# Mutations in an antibody Fv designed against a winged helix-turn-helix regulator

The target was a winged helix-turn-helix transcriptional regulator from Acidobacteriota. The modelled site lay mainly on a helical stretch, together with neighboring loop and strand residues.

Target sequence: MPTEMTTLADSETMIPPDAGENVYDDGHLRVEHDNYYVSLDGRTLKLPRKEFLILSRLARNPDRIVPAEDIWLHAWGSRAPFNAESLHVHIYRLRQRLGPAGLRIETMINVGYRLMAPARGGNAASGHEG

Starting Fv: VH: QVQLVQSGAEVKKPGASVKVSCKASGYTFTFYLIHWVRQAPGQGLEWMGWIYPGDGDTNYAQKVQGRVTMTADTSTSTAYMDLRSLRSDDTAVYYCARAYGDIPMLVWGQGTTVTVSS VL: DIVMTQTPLSLSVTPGQPASISCKSSQSLLYNNNSDGLYWYLQKPGQPPQLLIYEGSKRASGVPDRFSGSGSGTDFTLKISRVEAEDVGIYYCMQGFGEQLTFGQGTKVEIK

Backbone model:
């Protein structure tokens, strides 16, 4: 009667919330979603709250388009009317604060935004290299 | 229709300050960045900074950091650029320009000539 | 700061002939979606600048199709397929990505 099967399940439930899907880390940009923490190349980066929430939402789905309304809901909440131009201003400011990593935030006109994982030597980080 | 209307020409002495106004109409003033750009006589365009009227945040060009203050009055939909400790090489036409989407400077004001001479 | 270098600085063109202006940046302006933080402006005599091209290659509303932008990364070109008298002025490239926005030196286009 191997209790090891239960031990494996217990081991997975012992992973801290911010060690797996609660942390984005691509070797350059690190986002700890629940800790409201960002670092860039090992240096702490202080972001205004809305810019952090935007980056956090994008970093939960790297390489995938996040709809503008979804980002807005995450950062402004359900009671603030969606405002695409205000969101875009915050994206612009966020890009500037991220320096080179800001180039990886892509605008998908009339749809939303996407954080691209950094390129890797010889291979595309997105897995679309043909 | 979107318009930016700037204050009139100014003549100043070195060491003085100038405050140029940029009155916006035809859009929601607090939703878009306003950039300031200047152009000395016979010279190219030089970016001076931006303000976000929505929360008053600013970003200034390094060359003028410490001498410039950009503000916005949301009750009058007017942006201001205050340049202090004027020098003769601050003689220029000063423009405001409104951002739209990924375009930093889409709609431009008519320009304000500032002359600094002793 | 990202340095923007335009060539030539002056250009004299026979009406109806093509014109080409180069702009080079000291750093890549390319987003992963193949758009660039690069813009072209025209300043006609006595007027404020006006947008011609955004994101490297997209024409602004109302800009004639004789204007085209091309290039990517660090090397960009503005082309006018047939120069007209109304195209006289100073052309500027600008990068709008970095914290410090910077313009090229300008290219004066004249009709000869």
């Amino acid at each position: 009667m191997p209790t090891e099967m239960t031990t494996l399940a217990d081991s997975e439930t012992m992973i801290p919330p911010d060690a797996g899907e609660n942390v984005y880390d691509d070797g350059h940009l690190r986002v700890e979603h629940d800790n409201y923490y960002v670092s860039l190349d090992g240096r702490t980066l202080k972001l205004p709250r809305k810019e952090f929430l935007i980056l956090s939402r994008l970093a939960r789905n790297p390489d995938r388009i996040v709809p503008a309304e979804d980002i807005w809901l995450h950062a402004w909440g359900s009671r603030a009317p969606f405002n695409a131009e205000s969101l875009h201003v915050h994206i612009y400011r966020l890009r500037q604060r991220l320096g080179p990593a800001g180039l990886r935030i892509e605008t998908m006109i009339n749809v939303g935004y996407r954080l691209m994982a950094p390129a890797r030597g010889g291979n595309a980080a997105s897995g679309h290299e043909g | 229709q979107v318009q930016l209307v700037q204050s009139g020409a100014e003549v100043k002495k070195p060491g003085a300050s100038v405050k140029v106004s940029c009155k916006a109409s035809g859009y929601t003033f607090t939703f878009y960045l306003i950039h300031w750009v200047r152009q000395a006589p016979g010279q190219g365009l030089e970016w001076m900074g931006w303000i976000y009227p929505g929360d008053g945040d600013t970003n200034y060009a390094q060359k003028v950091q410490g001498r410039v203050t950009m503000t916005a009055d949301t009750s009058t939909s007017t942006a201001y650029m205050d340049l202090r400790s004027l020098r003769s090489d601050d003689t220029a036409v000063y423009y405001c320009a409104r951002a739209y989407g990924d375009i930093p400077m889409l709609v431009w004001g008519q320009g304000t000539t500032v002359t600094v001479s002793s | 700061d990202i340095v923007m270098t335009q060539t030539p600085l002056s250009l004299s063109v026979t009406p109806g002939q093509p014109a080409s202006i180069s702009c080079k940046s000291s750093q890549s302006l390319l987003y992963n979606n193949n758009s660039d933080g690069l813009y072209w402006y025209l300043q006609k005599p006595g007027q404020p600048p006006q947008l011609l091209i955004y994101e490297g290659s997209k024409r602004a509303s109302g800009v004639p199709d004789r204007f085209s932008g091309s290039g990517s990364g660090t090397d960009f070109t503005l082309k006018i397929s047939r120069v007209e008298a109304e195209d006289v002025g100073i052309y500027y490239c600008m990068q709008g990505f970095g914290e410090q926005l910077t313009f090229g030196q300008g290219t004066k286009v004249e009709i000869k």

Binder residues carry the prefix H: (heavy chain) or L: (light chain), and target residues have none. Numbering is sequential along each chain. All structures and binding effects were computed, and only experiments could confirm them. Each candidate was made from, and compared with, the running best, initially the starting Fv.

## 1. L:G98T

L:G98T was predicted to be harmful. It put a branched side chain in place of a flexible CDR-L3 glycine. Neither this candidate nor the starting Fv could be placed reliably on the target, so contacts offered no explanation.

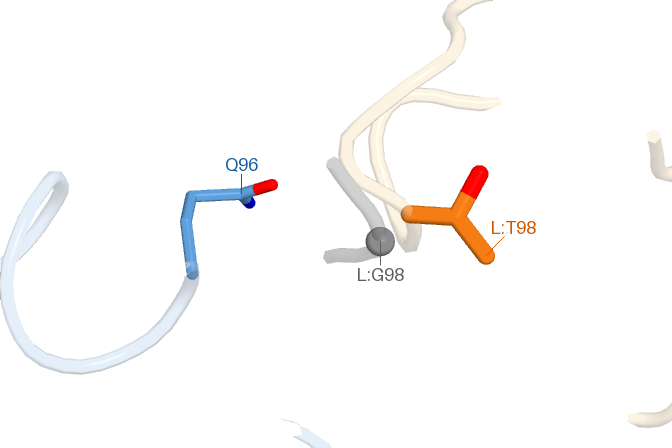
L:G98T is shown with target Gln96, with the old residue in gray, the new one in orange and the target in blue. Each close-up shows one of several predicted models, with close polar atoms joined by dashes; the text counts only contacts that most of the models share.

## 2. L:N32S

With L:N32S, predicted binding was reduced. A CDR-L1 amide became a smaller hydroxyl side chain, and the binding mode remained uncertain.

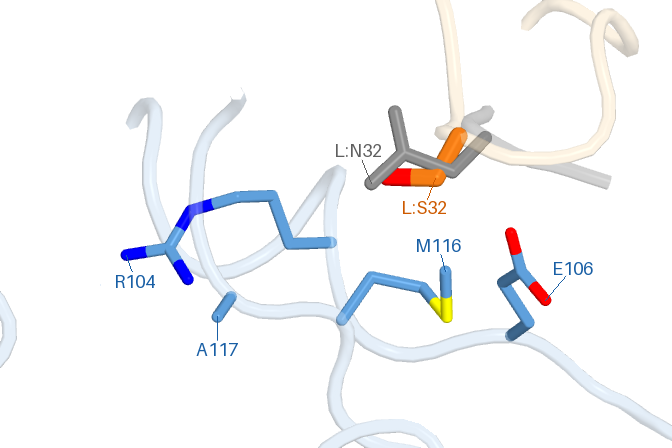
L:N32S is shown with target Arg104, Glu106, Met116 and Ala117.

## 3. H:L33I + H:Y100F + L:L30M

H:L33I + H:Y100F + L:L30M gave a poorer predicted binder. These conservative mutations reshaped hydrophobic side chains in CDR-H1 and CDR-L1 and removed a hydroxyl from CDR-H3, without producing a dependable interface.

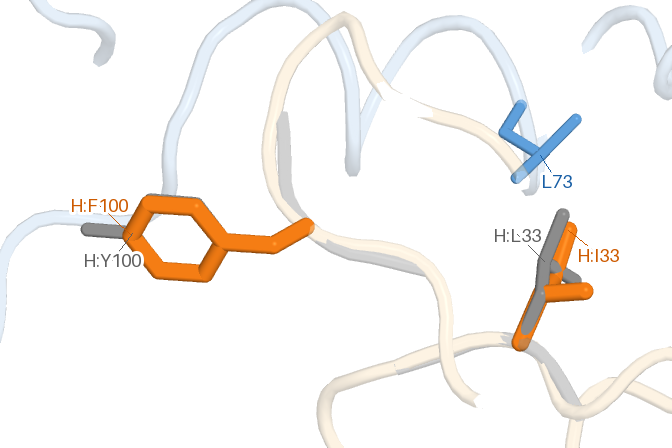
H:L33I and H:Y100F are shown with target Leu73, with the old binder overlaid on the new pose.

## 4. H:D57E + H:G101N + L:Y31R

H:D57E + H:G101N + L:Y31R was predicted to be harmful. It lengthened a CDR-H2 acid, added an amide to CDR-H3 and exchanged a CDR-L1 ring for a positive charge. The placement was too doubtful to interpret.

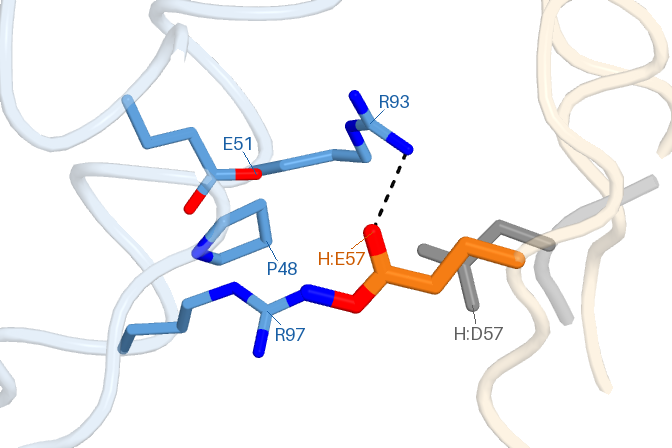
H:D57E is shown with target Pro48, Glu51, Arg93 and Arg97.

## 5. L:G98T + L:L101N

L:G98T + L:L101N reduced predicted binding. Pairing the earlier threonine with a polar replacement for a CDR-L3 leucine still yielded no trustworthy contacts.

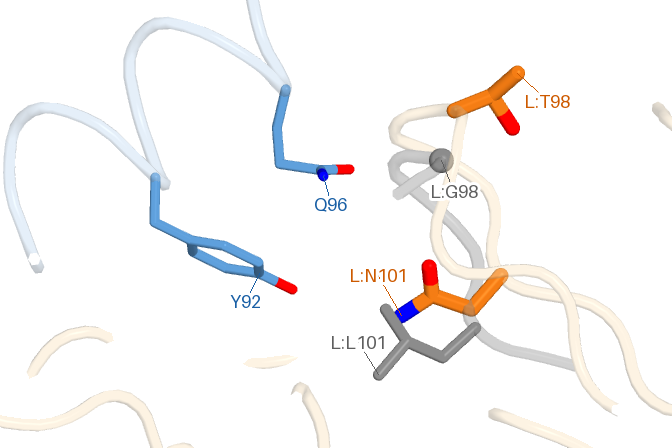
L:G98T and L:L101N are shown with target Tyr92 and Gln96.

## 6. H:F31N + L:Y31R + L:L101D

The H:F31N + L:Y31R + L:L101D candidate was a poorer predicted binder. CDR-H1, CDR-L1 and CDR-L3 all became more polar, but the Fv's orientation stayed unresolved.

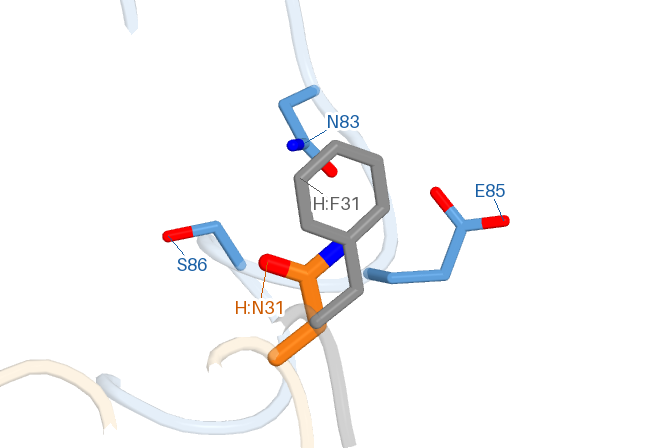
H:F31N is shown with target Asn83, Glu85 and Ser86.

## 7. H:Y52F

H:Y52F was predicted to be harmful. It removed only a CDR-H2 hydroxyl, although neither model was certain enough to identify a partner for that group. The starting Fv remained the running best.

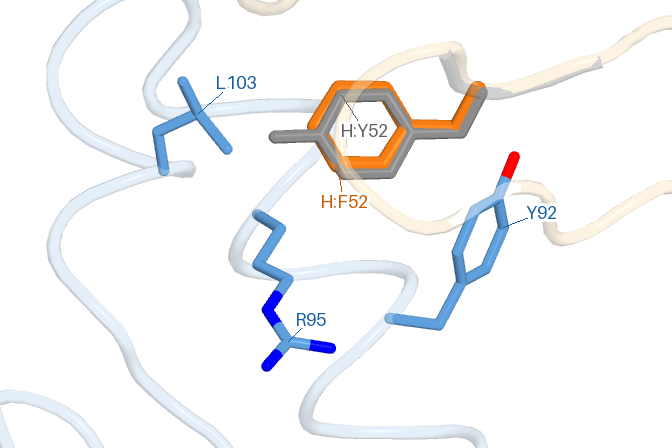
H:Y52F is shown with target Tyr92, Arg95 and Leu103, with the old binder overlaid on the new pose.

## 8. H:F31N + H:G101R

With H:F31N + H:G101R, predicted binding was greatly improved, and this candidate became the running best. No reliable contacts had been assignable to H:Phe31 or H:Gly101, but a defined interface now appeared. In CDR-H1, H:Asn31 hydrogen-bonded to Asn83 and lay against Glu85. In CDR-H3, H:Arg101 formed a salt bridge with Glu85 and a backbone hydrogen bond with His88.

An amide and a long, positively charged side chain plausibly suited this polar, acidic end of the helix. Neither mutation was tested alone, and H:F31N had brought no net predicted gain with different partners in candidate 6, so the credit belonged to the pair.

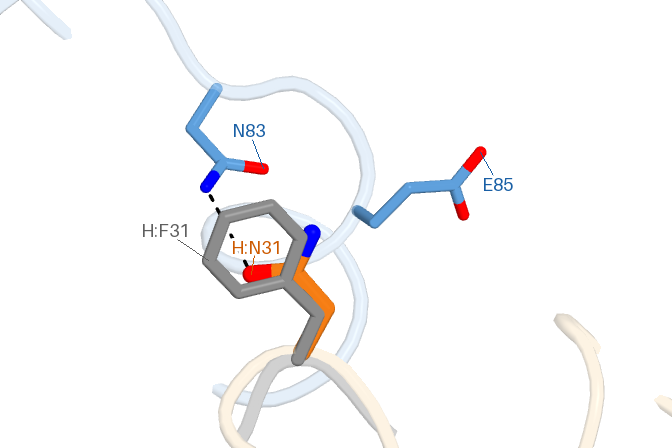
H:F31N is shown with target Asn83 and Glu85.

## 9. L:Y31R + L:G96D + L:G98S

The modelled interface improved with L:Y31R + L:G96D + L:G98S, and all three were carried forward. In CDR-L3, L:Gly96 had lacked a consistent partner, whereas L:Asp96 rested against Tyr92, hydrogen-bonded to it and made a backbone hydrogen bond with Gln96. L:Ser98 also made a backbone hydrogen bond with Gln96, which the glycine had only grazed. In CDR-L1, L:Tyr31 had leaned on Leu103, while L:Arg31 merely brushed Tyr92.

The Fv shifted, bringing L:Glu99 against Arg97. It gave up the H:Arg101 backbone bond to His88 and the close contacts of L:Asn32 with Glu106 and L:Phe97 with Leu103. A firmer CDR-L3 hold on the helix, including a carboxylate suited to the tyrosine hydroxyl, probably outweighed these losses, although individual contributions were not isolated.

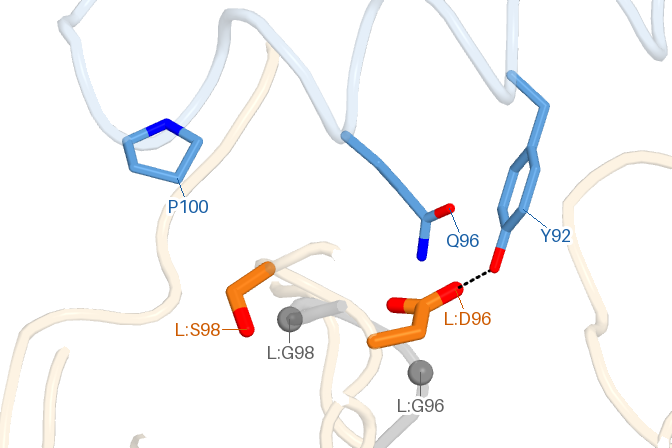
L:G96D and L:G98S are shown with target Tyr92, Gln96 and Pro100.

## 10. H:D102R + L:R31K

H:D102R + L:R31K gave a poorer predicted binder and was not kept. H:Asp102 in CDR-H3 had formed a hydrogen bond with His88 and a salt bridge with Arg95, whereas arginine only skimmed His88 and Ile109. L:R31K exchanged a marginal contact with Tyr92 for one with Leu103.

Elsewhere, H:Tyr32 and H:Arg101 gained contacts with Glu85, but L:Asp96 lost its close fit against Tyr92, as did L:Phe97 against Gly99 and Pro100. Reversing the charge beside Arg95 was the likelier cause, though it was not tested separately.

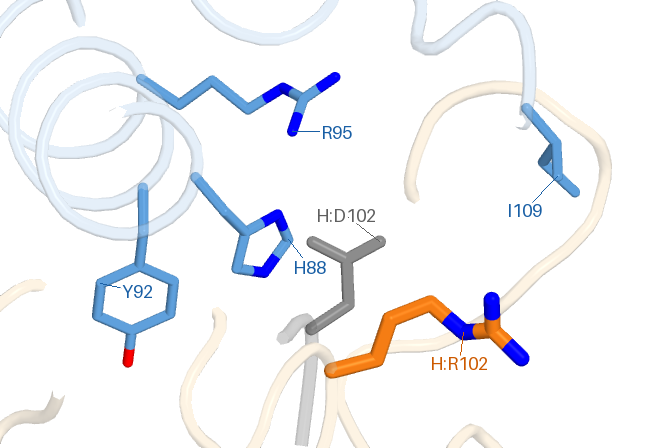
H:D102R is shown with target His88, Tyr92, Arg95 and Ile109.

## 11. L:N32S

L:N32S, now in a different background, was predicted to be harmful and was dropped. L:Asn32 had made glancing contact with Arg104, Ile105 and Glu106. Serine hydrogen-bonded to the backbone of Leu103 and Arg104 and nestled against Arg104, while L:Arg31 and L:Phe97 settled onto Leu103.

However, L:Phe97 left Gly99 and Pro100, and L:Glu99 traded its Arg97 salt bridge for a hydrogen bond to that residue's backbone. The new bonds apparently did not repay the loosened hold on the helix.

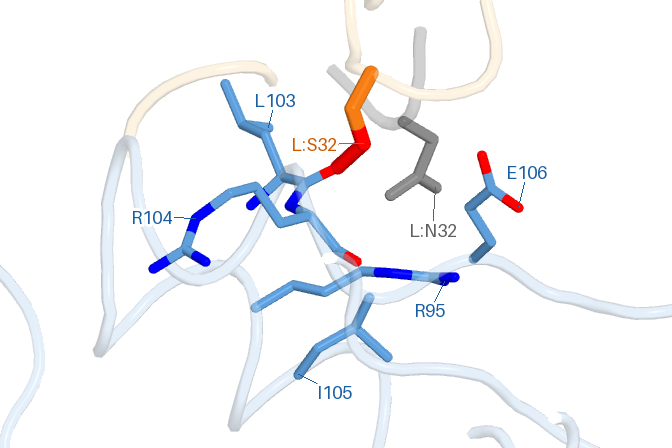
L:N32S is shown with target Arg95, Leu103, Arg104, Ile105 and Glu106.

## 12. H:W50Y + H:Y52M + H:R101H

With H:W50Y + H:Y52M + H:R101H, the modelled interface deteriorated severely, and the running best stood. In CDR-H2, H:Trp50 had lain against Arg93, and H:Tyr52 had hydrogen-bonded to Ser86 while contacting Val89 and His90. H:Arg101 had paired with Glu85 and rested on His88.

The mutated Fv could no longer be placed reliably. Tyrosine offered less surface than tryptophan, methionine lacked the ring and hydroxyl, and histidine was shorter than arginine and probably neutral. Any of these could have contributed.

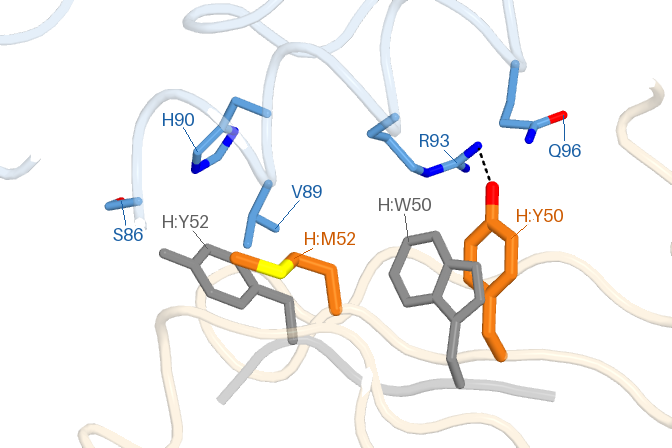
H:Y52M and H:W50Y are shown with target Ser86, Val89, His90, Arg93 and Gln96.

## 13. L:N33S

L:N33S was predicted to be helpful and joined the running best. Neither residue at this CDR-L1 position contacted the target consistently. Elsewhere, H:Asp57 no longer sat close to the like-charged Glu51. This may have eased repulsion, but the contacts did not explain how the serine would cause it.

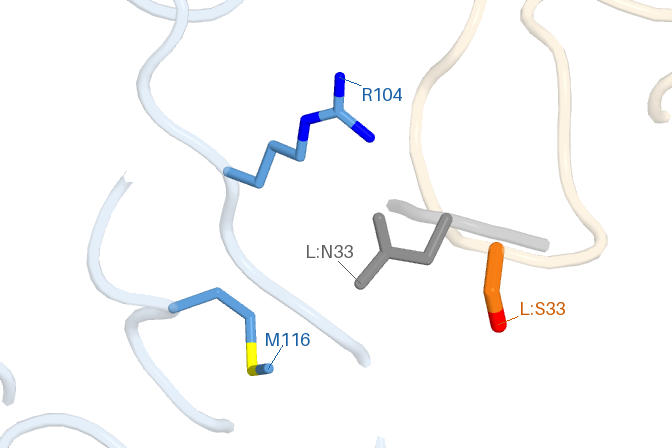
L:N33S is shown with target Arg104 and Met116.

## 14. L:S98G + L:L101N

L:S98G + L:L101N reduced predicted binding and was discarded. Locally, CDR-L3 changed little: glycine retained the backbone bond with Gln96, and L:Asn101 lightly contacted Tyr92 and Gln96, where leucine had grazed only Gln96.

The Fv shifted, however, losing the H:Asp102 salt bridge with Arg95, the L:Asp96 backbone bond with Gln96 and the L:Phe97 contact with Gly99. L:Phe97 met Leu103, and H:Asp57 gained a salt bridge with Arg97 while again approaching Glu51. This wider rearrangement probably accounted for the decline.

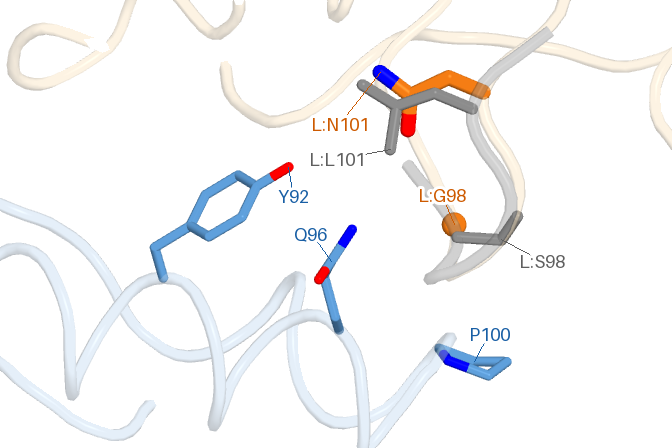
L:S98G and L:L101N are shown with target Tyr92, Gln96 and Pro100.

## 15. L:F97L

The L:F97L candidate was a poorer predicted binder and was not retained. The CDR-L3 phenylalanine had covered Gly99 and Pro100, whereas leucine sat against Leu103. A flat ring probably fitted the glycine and proline surface better. H:Asp57 again paired with Arg97 while drawing close to Glu51.

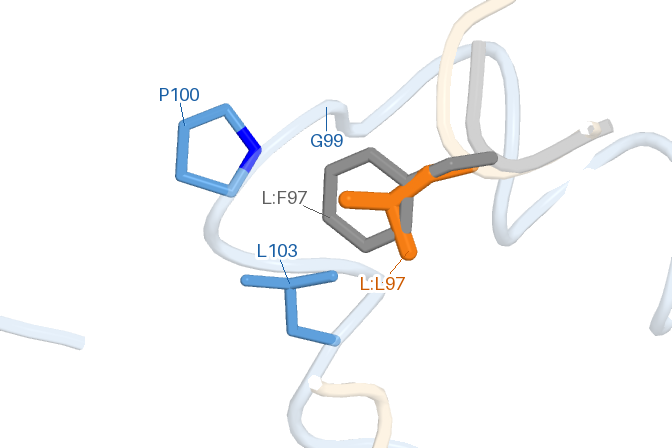
L:F97L is shown with target Gly99, Pro100 and Leu103.

## Final design and target preferences

Candidate 13 was the best overall, carrying H:F31N + H:G101R + L:Y31R + L:N33S + L:G96D + L:G98S. It was a far better predicted binder than the starting Fv, with an interface modelled at moderate confidence.

Final Fv: VH: QVQLVQSGAEVKKPGASVKVSCKASGYTFTNYLIHWVRQAPGQGLEWMGWIYPGDGDTNYAQKVQGRVTMTADTSTSTAYMDLRSLRSDDTAVYYCARAYRDIPMLVWGQGTTVTVSS VL: DIVMTQTPLSLSVTPGQPASISCKSSQSLLRNSNSDGLYWYLQKPGQPPQLLIYEGSKRASGVPDRFSGSGSGTDFTLKISRVEAEDVGIYYCMQDFSEQLTFGQGTKVEIK

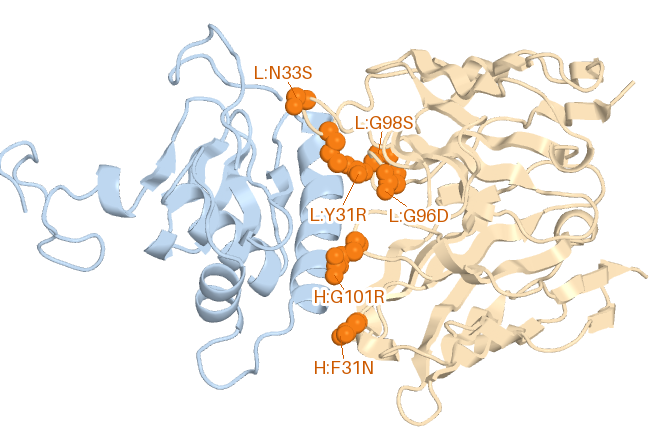
The final complex is shown with the target in pale blue, the binder in pale orange and the mutated side chains as orange spheres.

The predictions favored complementary charges along the helical stretch: a base at H:101 for Glu85, and acids at H:55 and H:57 for Arg93, H:102 for Arg95 and L:99 for Arg97. Polar residues added hydrogen bonds, from H:Asn31 to Asn83 and from L:Asp96 to Tyr92, with backbone bonds linking L:Asp96 and L:Ser98 to Gln96. Aromatic and hydrophobic residues supplied the close fit: H:Tyr32 at Glu85, H:Leu33 at Val89 and Tyr92, H:Trp50 at Arg93, H:Tyr52 at Val89 and His90 (also bonding to Ser86), and L:Phe97 at Gly99 and Pro100. Serine was preferred to asparagine at L:33, for no clear structural reason.

The predictions disfavored serine at L:32, leucine at L:97 and phenylalanine at H:52, as well as combinations that reversed the H:102 charge or replaced H:Trp50, H:Tyr52 and H:Arg101 together. Candidates that moved L:Phe97 from Gly99 toward Leu103 were poorer predicted binders, even when they gained hydrogen bonds elsewhere.